A tyrosine on one of the helices of muconolactone Delta-isomerase from Actinomycetes was the landmark of this site, with aliphatic and charged side chains around it. A 64-residue minibinder was varied against that surface, each step building on the parent, meaning the best design so far. Every structure and binding outcome here came from computational prediction, not measurement.

Target: MRFHVRMDVHLPPDLDPQTRDDLITTEKAYSQDLQRAGKWPHIWRIVGEYANFSVLDVESNDELHQILSALPLFPYMKIHVTPLATHPSDVNASP

Starting binder: NDEEEELTEEEIAEIAAAAKINPVLGMLLASYLEAKKEGKESEAARIIMKAHRRTMLRILKRLQ

Here is the predicted structure of the unmutated complex.
């Protein structure tokens, strides 16, 4: 099941720099492992914002929520989820 | 094997104690334990546990 996900990050300006760096480092490693597993096939920087557009490919809504809620930066995120279906005009769509 | 890279009970206790001075450890441990409840059949749970274990142990070593 594929989902478009927009994640906007708003870190507190008074967040301890070491804590911030630990969170960012952990999040990068976590997301990269999910990408390598094929669960997070696309992630793009939204130009000019501390935000991303992503596509996740997971087994269920529960798995998506588990992945998103386990993000180290989750407490500082606004997350927008749009479920996706196969579009009949996609040249890769299977009959 | 990668399946045997879970936190030991001793490591969990050390991380929980260190979480009093580093809240990142507390957040990671909570996520790790929640994923562990899902079990080894969940690929997402295994990925969460592996990544968070690695980072928690790195942070713990830095605090010592």
């Amino acid at each position: 099941m594929r989902f478009h996900v927009r994640m906007d990050v708003h870190l507190p300006p008074d967040l301890d720099p070491q804590t911030r760096d630990d969170l960012i480092t952990t999040e990068k490693a976590y997301s990269q492992d999910l990408q390598r597993a094929g669960k997070w096939p696309h992630i793009w920087r939204i130009v000019g914002e501390y935000a991303n557009f992503s596509v996740l490919d997971v087994e269920s809504n529960d798995e998506l929520h588990q992945i998103l809620s386990a993000l180290p930066l989750f407490p500082y995120m606004k997350i927008h989820v749009t479920p996706l279906a196969t579009h009949p005009s996609d040249v890769n769509a299977s009959p | 094997n990668d399946e045997e890279e879970e936190l030991t009970e001793e490591e969990i206790a050390e991380i929980a104690a260190a979480a009093k001075i580093n809240p990142v450890l507390g957040m990671l441990l909570a996520s790790y334990l929640e994923a562990k409840k899902e079990g080894k059949e969940s690929e997402a749970a295994r990925i969460i546990m592996k990544a968070h274990r690695r980072t928690m142990l790195r942070i713990l070593k830095r605090l010592q």

Binder helix 3 made most of the initial interface. Its I48 and A51 lay against the tyrosine, target Y30, while its E43 and R62 formed salt bridges with target K39 and D22, respectively.

The first step, V24T+A35K+I47Q, was predicted to be severely damaging. In the parent, V24 on helix 2 rested on target T19 and L23, I47 on helix 3 met target D33 and L34, and A35 had no consistent partner. The variant could not be placed reliably. Making two hydrophobic contacts polar was a plausible cause, though no single change could be blamed.

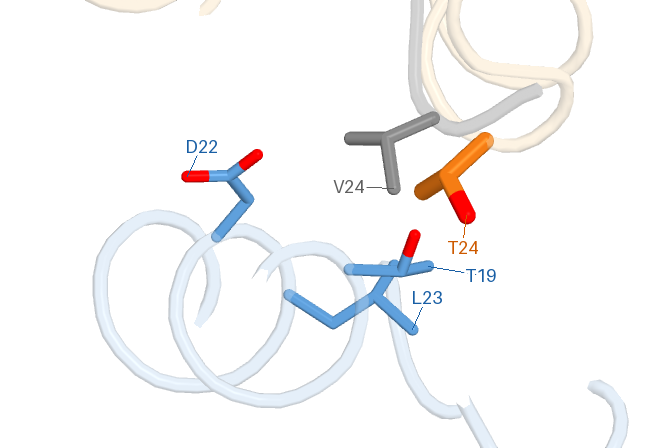
V24T laid onto the parent's pose, with the old side chain gray, the new one orange, and target T19, D22 and L23 blue. Throughout, dashed lines are the polar contacts of just the one model drawn; only those that persist from model to model count as bonds in the text.

R62Y, on helix 3, left predicted affinity about the same. Tyrosine traded the salt bridge to target D22 for packing and hydrogen bonds with target Q18 and D22, apparently an even exchange. The parent was kept.

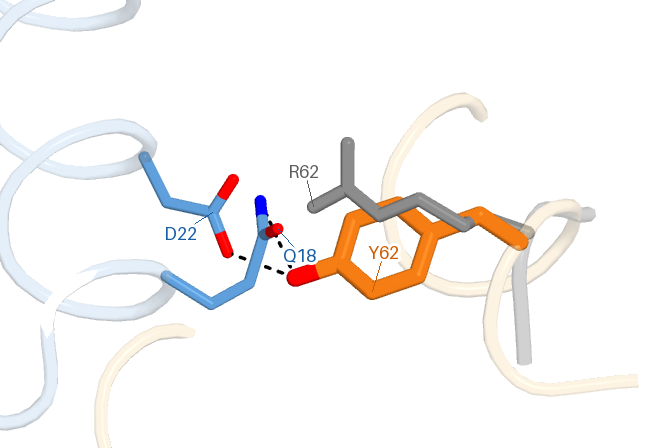
R62Y beside target Q18 and D22.

E43D was predicted to stabilize the complex and was carried forward. Both acids lay against target K39 and formed a salt bridge with it, so the contacts did not explain the gain. The shorter side chain may have held its charge in place with less flexibility to lose.

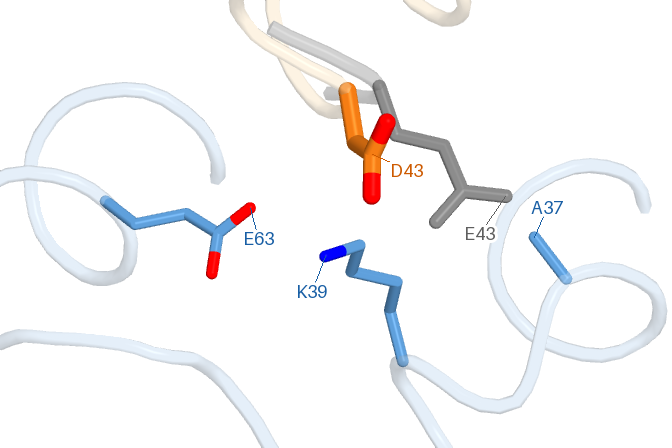
E43D with target A37, K39 and E63.

With D43N, predicted affinity decreased. Asparagine, similar in size but neutral, lost the salt bridge and only grazed target K39 and E63, suggesting that the charge mattered here.

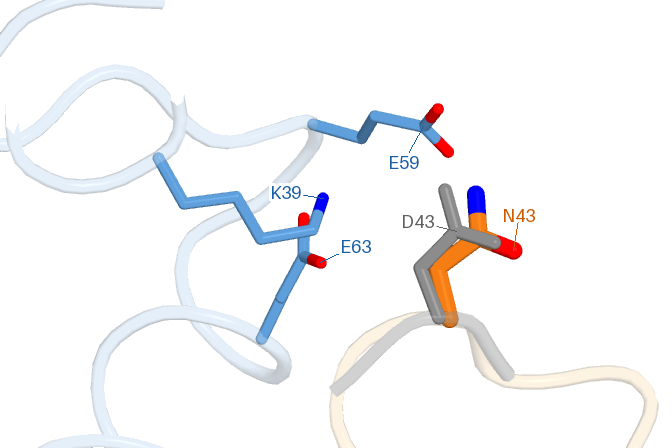
D43N near target K39 and E63.

R62Y, now made on the D43 parent, was inferior by the score. Arginine had touched target Q18 and paired with target D22, whereas this time tyrosine merely brushed them. Its earlier hydrogen bonds seemed an unreliable substitute for the salt bridge.

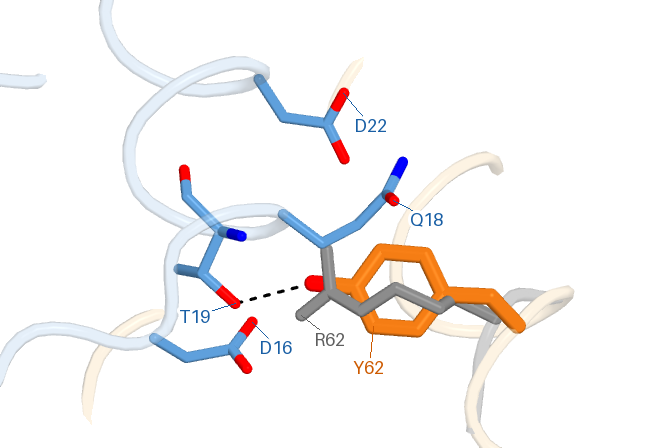
R62Y near target Q18 and D22, with the parent laid onto the new pose.

D43Q+A44Y+I59N sharply decreased predicted affinity. In the parent, D43 paired with target K39, A44 nestled against target E63, Q66 and I67, and I59 leaned on target D22. No trustworthy arrangement emerged for the variant. Lost charge, crowding at the alanine's site and lost nonpolar packing could each have contributed.

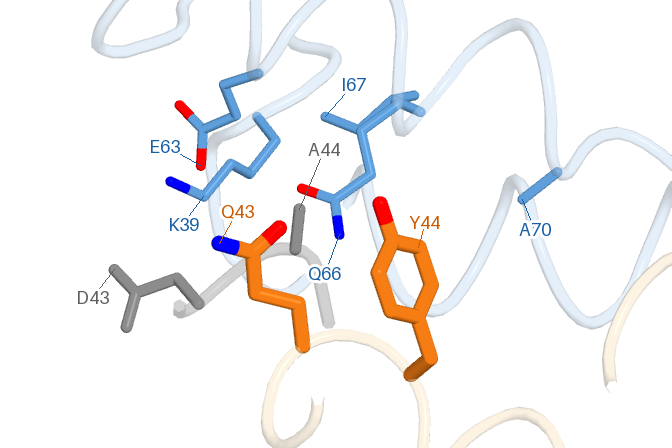
A44Y and D43Q laid onto the parent's pose, with target K39, E63, Q66 and I67.

D43W was predicted to destabilize the complex greatly. The indole reached target L34, A37 and K39, but the salt bridge was gone and binder A44 lost contact with target E63. Extra hydrophobic surface apparently could not replace a small acid.

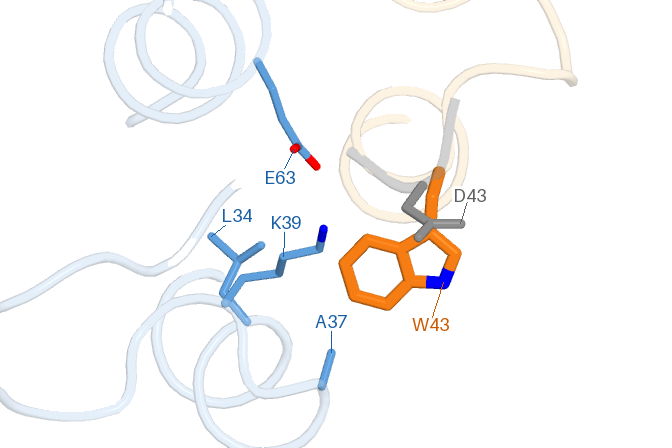
D43W among target L34, A37, K39 and E63.

I59V proved inferior by the score. Isoleucine on helix 3 had rested against target D22, which valine, one carbon smaller, scarcely reached. The shorter reach was the likely cost.

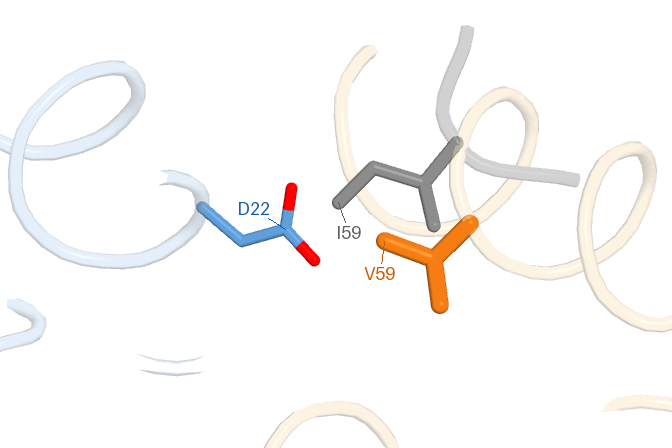
I59V opposite target D22.

L28Y, on helix 2, decreased predicted affinity. Leucine had contacted target T26, while tyrosine lay on target L23 and P72 and hydrogen-bonded to the P72 backbone. Binder E38 gained a hydrogen bond to target Q66, and binder K50 a salt bridge to target D33. However, binder V24 came off target T19 and L23, and binder D43 lost its bridge to target K39. The ring may have shifted the binder away from more valuable contacts.

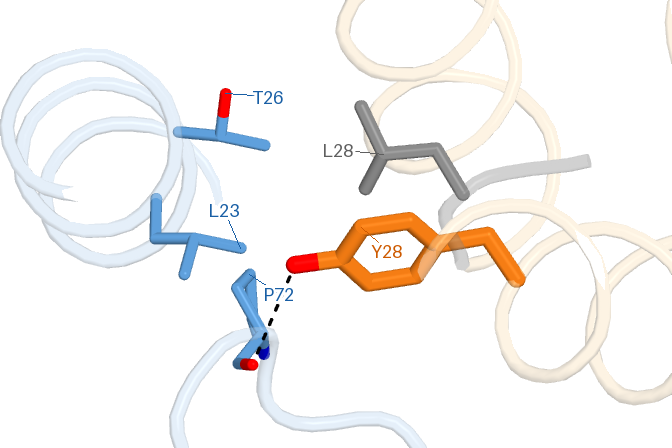
L28Y with target L23, T26 and P72.

R62L was predicted to be highly damaging. Arginine's contact with target Q18 and bridge to target D22 vanished, and leucine found no lasting partner. Unlike tyrosine, it could not even offer a hydrogen bond, which might explain the larger penalty.

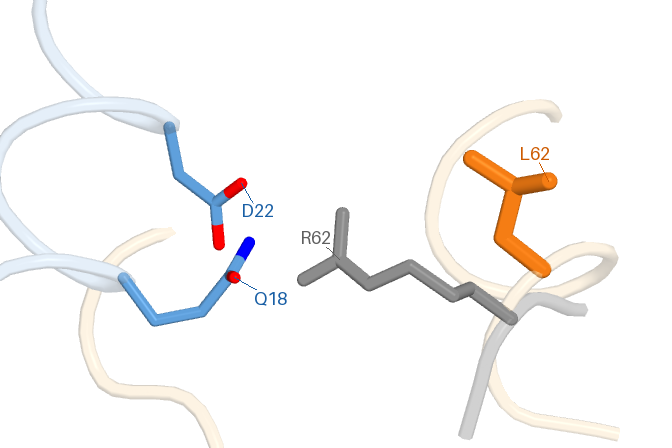
R62L beside target Q18 and D22.

L28W was predicted to destabilize the complex. Like tyrosine, tryptophan exchanged target T26 for target L23 and P72. Again binder E38 gained a hydrogen bond to target Q66 while the bridge from binder D43 to target K39 broke, suggesting that bulk here disturbed the fit elsewhere.

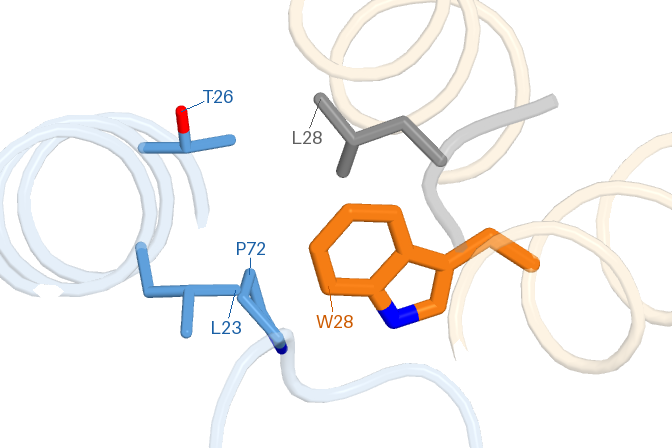
L28W with target L23, T26 and P72.

Predicted affinity fell with I48V. Isoleucine had spanned target Y30, Q66 and A70, and valine kept Y30 and A70 but lost Q66, probably leaving this central spot underfilled.

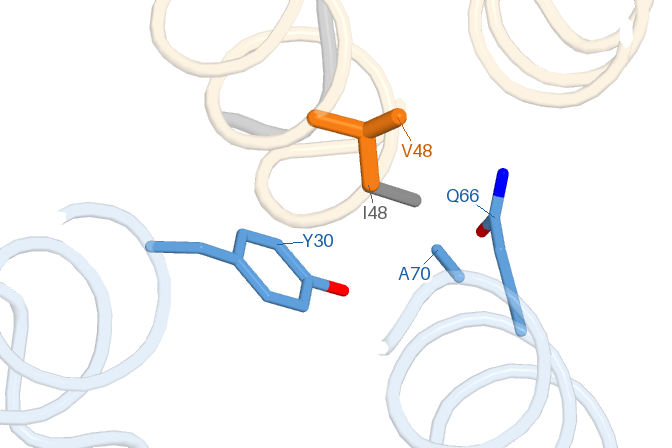
I48V among target Y30, Q66 and A70.

E38T+R54H+I59Y was inferior to the parent by the score. On helix 2, T38 turned a glancing contact with target Q66 into a hydrogen bond. On helix 3, H54 gave up arginine's salt bridge to target D33, and Y59 only skimmed target T19 and D22, where isoleucine had sat against D22. This step alone could not separate their effects.

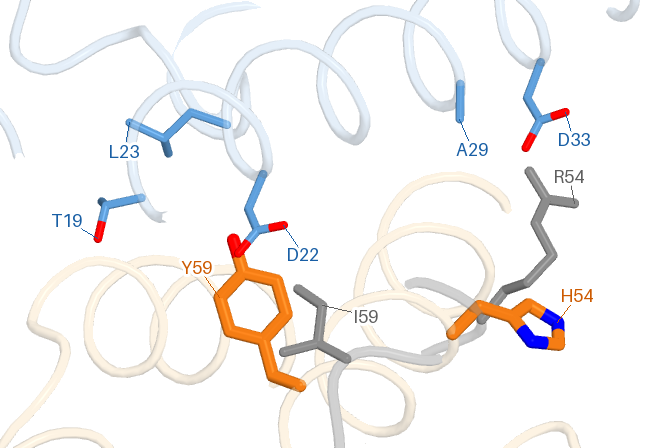
I59Y and R54H with target T19, D22 and D33.

I59Y alone was predicted to be damaging. Tyrosine still lay against target D22, as isoleucine had, so the contacts offered no clear reason. Together with I59V, this hinted that isoleucine's size and shape suited the spot, and that I59Y had contributed to the preceding loss.

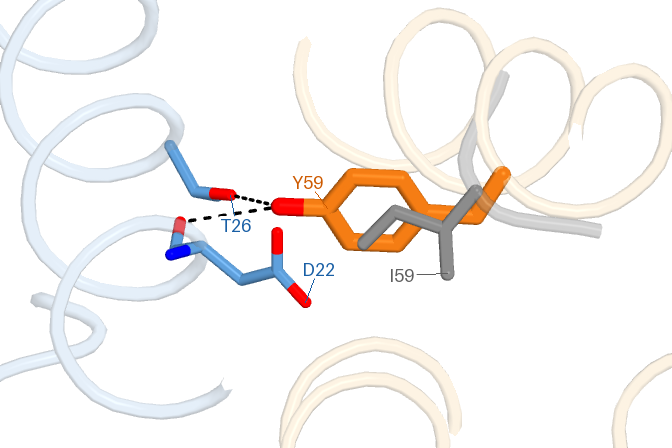
I59Y near target D22 and T26.

R58E, on helix 3, increased predicted affinity and became part of the parent. Arginine had made only marginal contact with target T25, and glutamate had no steady target partner, so direct contacts did not account for the result. One possibility was better charge balance along the binder helix, where R54 and R62 each sat about a turn away.

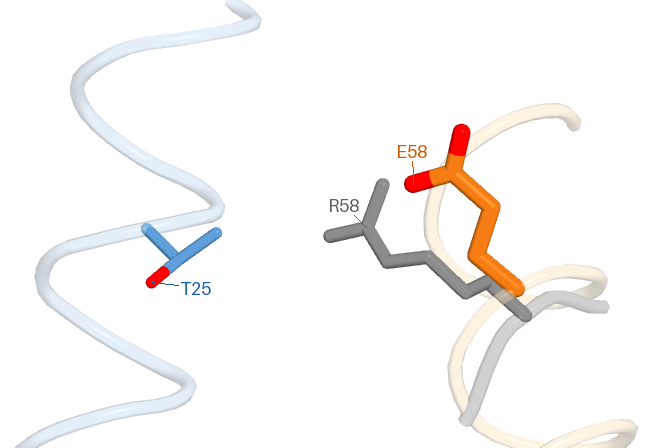
R58E near target T25.

S31A+A51S+T55S was predicted to be advantageous, and all three changes were kept. On helix 2, A31 settled against target A70, which serine had hardly touched. On helix 3, S51 preserved the contact with target Y30 and added packing and a hydrogen bond to target D33, while S55 stayed on target T26. Binder P23 also gained contact with target T19. Small side chains may have allowed a snug fit with an extra polar link, but none of the changes was tested alone.

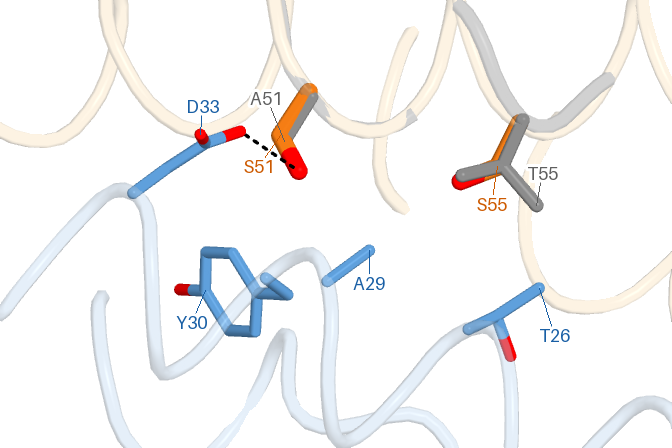
A51S and T55S with target T26, Y30 and D33.

R54H by itself was predicted to be tolerated, scoring about level with the parent, which was retained. Histidine lost the salt bridge to target D33 and made no steady contact in return. That bridge seemed dispensable here, perhaps because binder S51 now also engaged target D33.

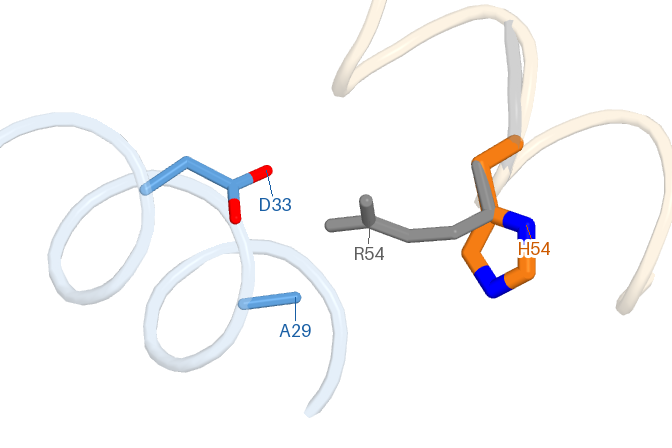
R54H beside target A29 and D33.

The best design overall carried S31A+E43D+A51S+T55S+R58E. It was far superior to the start by the score, and its interface was predicted with confidence.

Final binder: NDEEEELTEEEIAEIAAAAKINPVLGMLLAAYLEAKKEGKESDAARIIMKSHRRSMLEILKRLQ

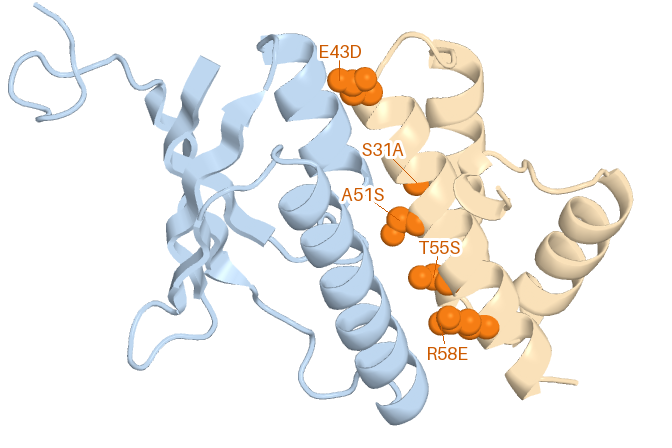
The final complex, with the target pale blue, the binder pale orange and the side chains that differ from the start as orange spheres.

For this target, the predictions favored a helix with a charged anchor toward each end: aspartate at binder position 43 for target K39, and arginine at 62 for target D22. Between them, isoleucine was preferred at binder 48, against target Y30, Q66 and A70, and at binder 59, against target D22. Small residues at binder 31, 51 and 55 were favored as a set, including a hydroxyl directed at target D33. Glutamate was preferred to arginine at binder 58, while the salt bridge from binder 54 appeared optional. Binder V24, A44 and I47 supplied nonpolar packing, though they were only changed in combinations.

The predictions argued against neutralizing either anchor, trimming binder I48 or I59 to valine, or putting aromatic rings at binder 28, 43 or 59. New contacts from large side chains repeatedly failed to make up for those they displaced.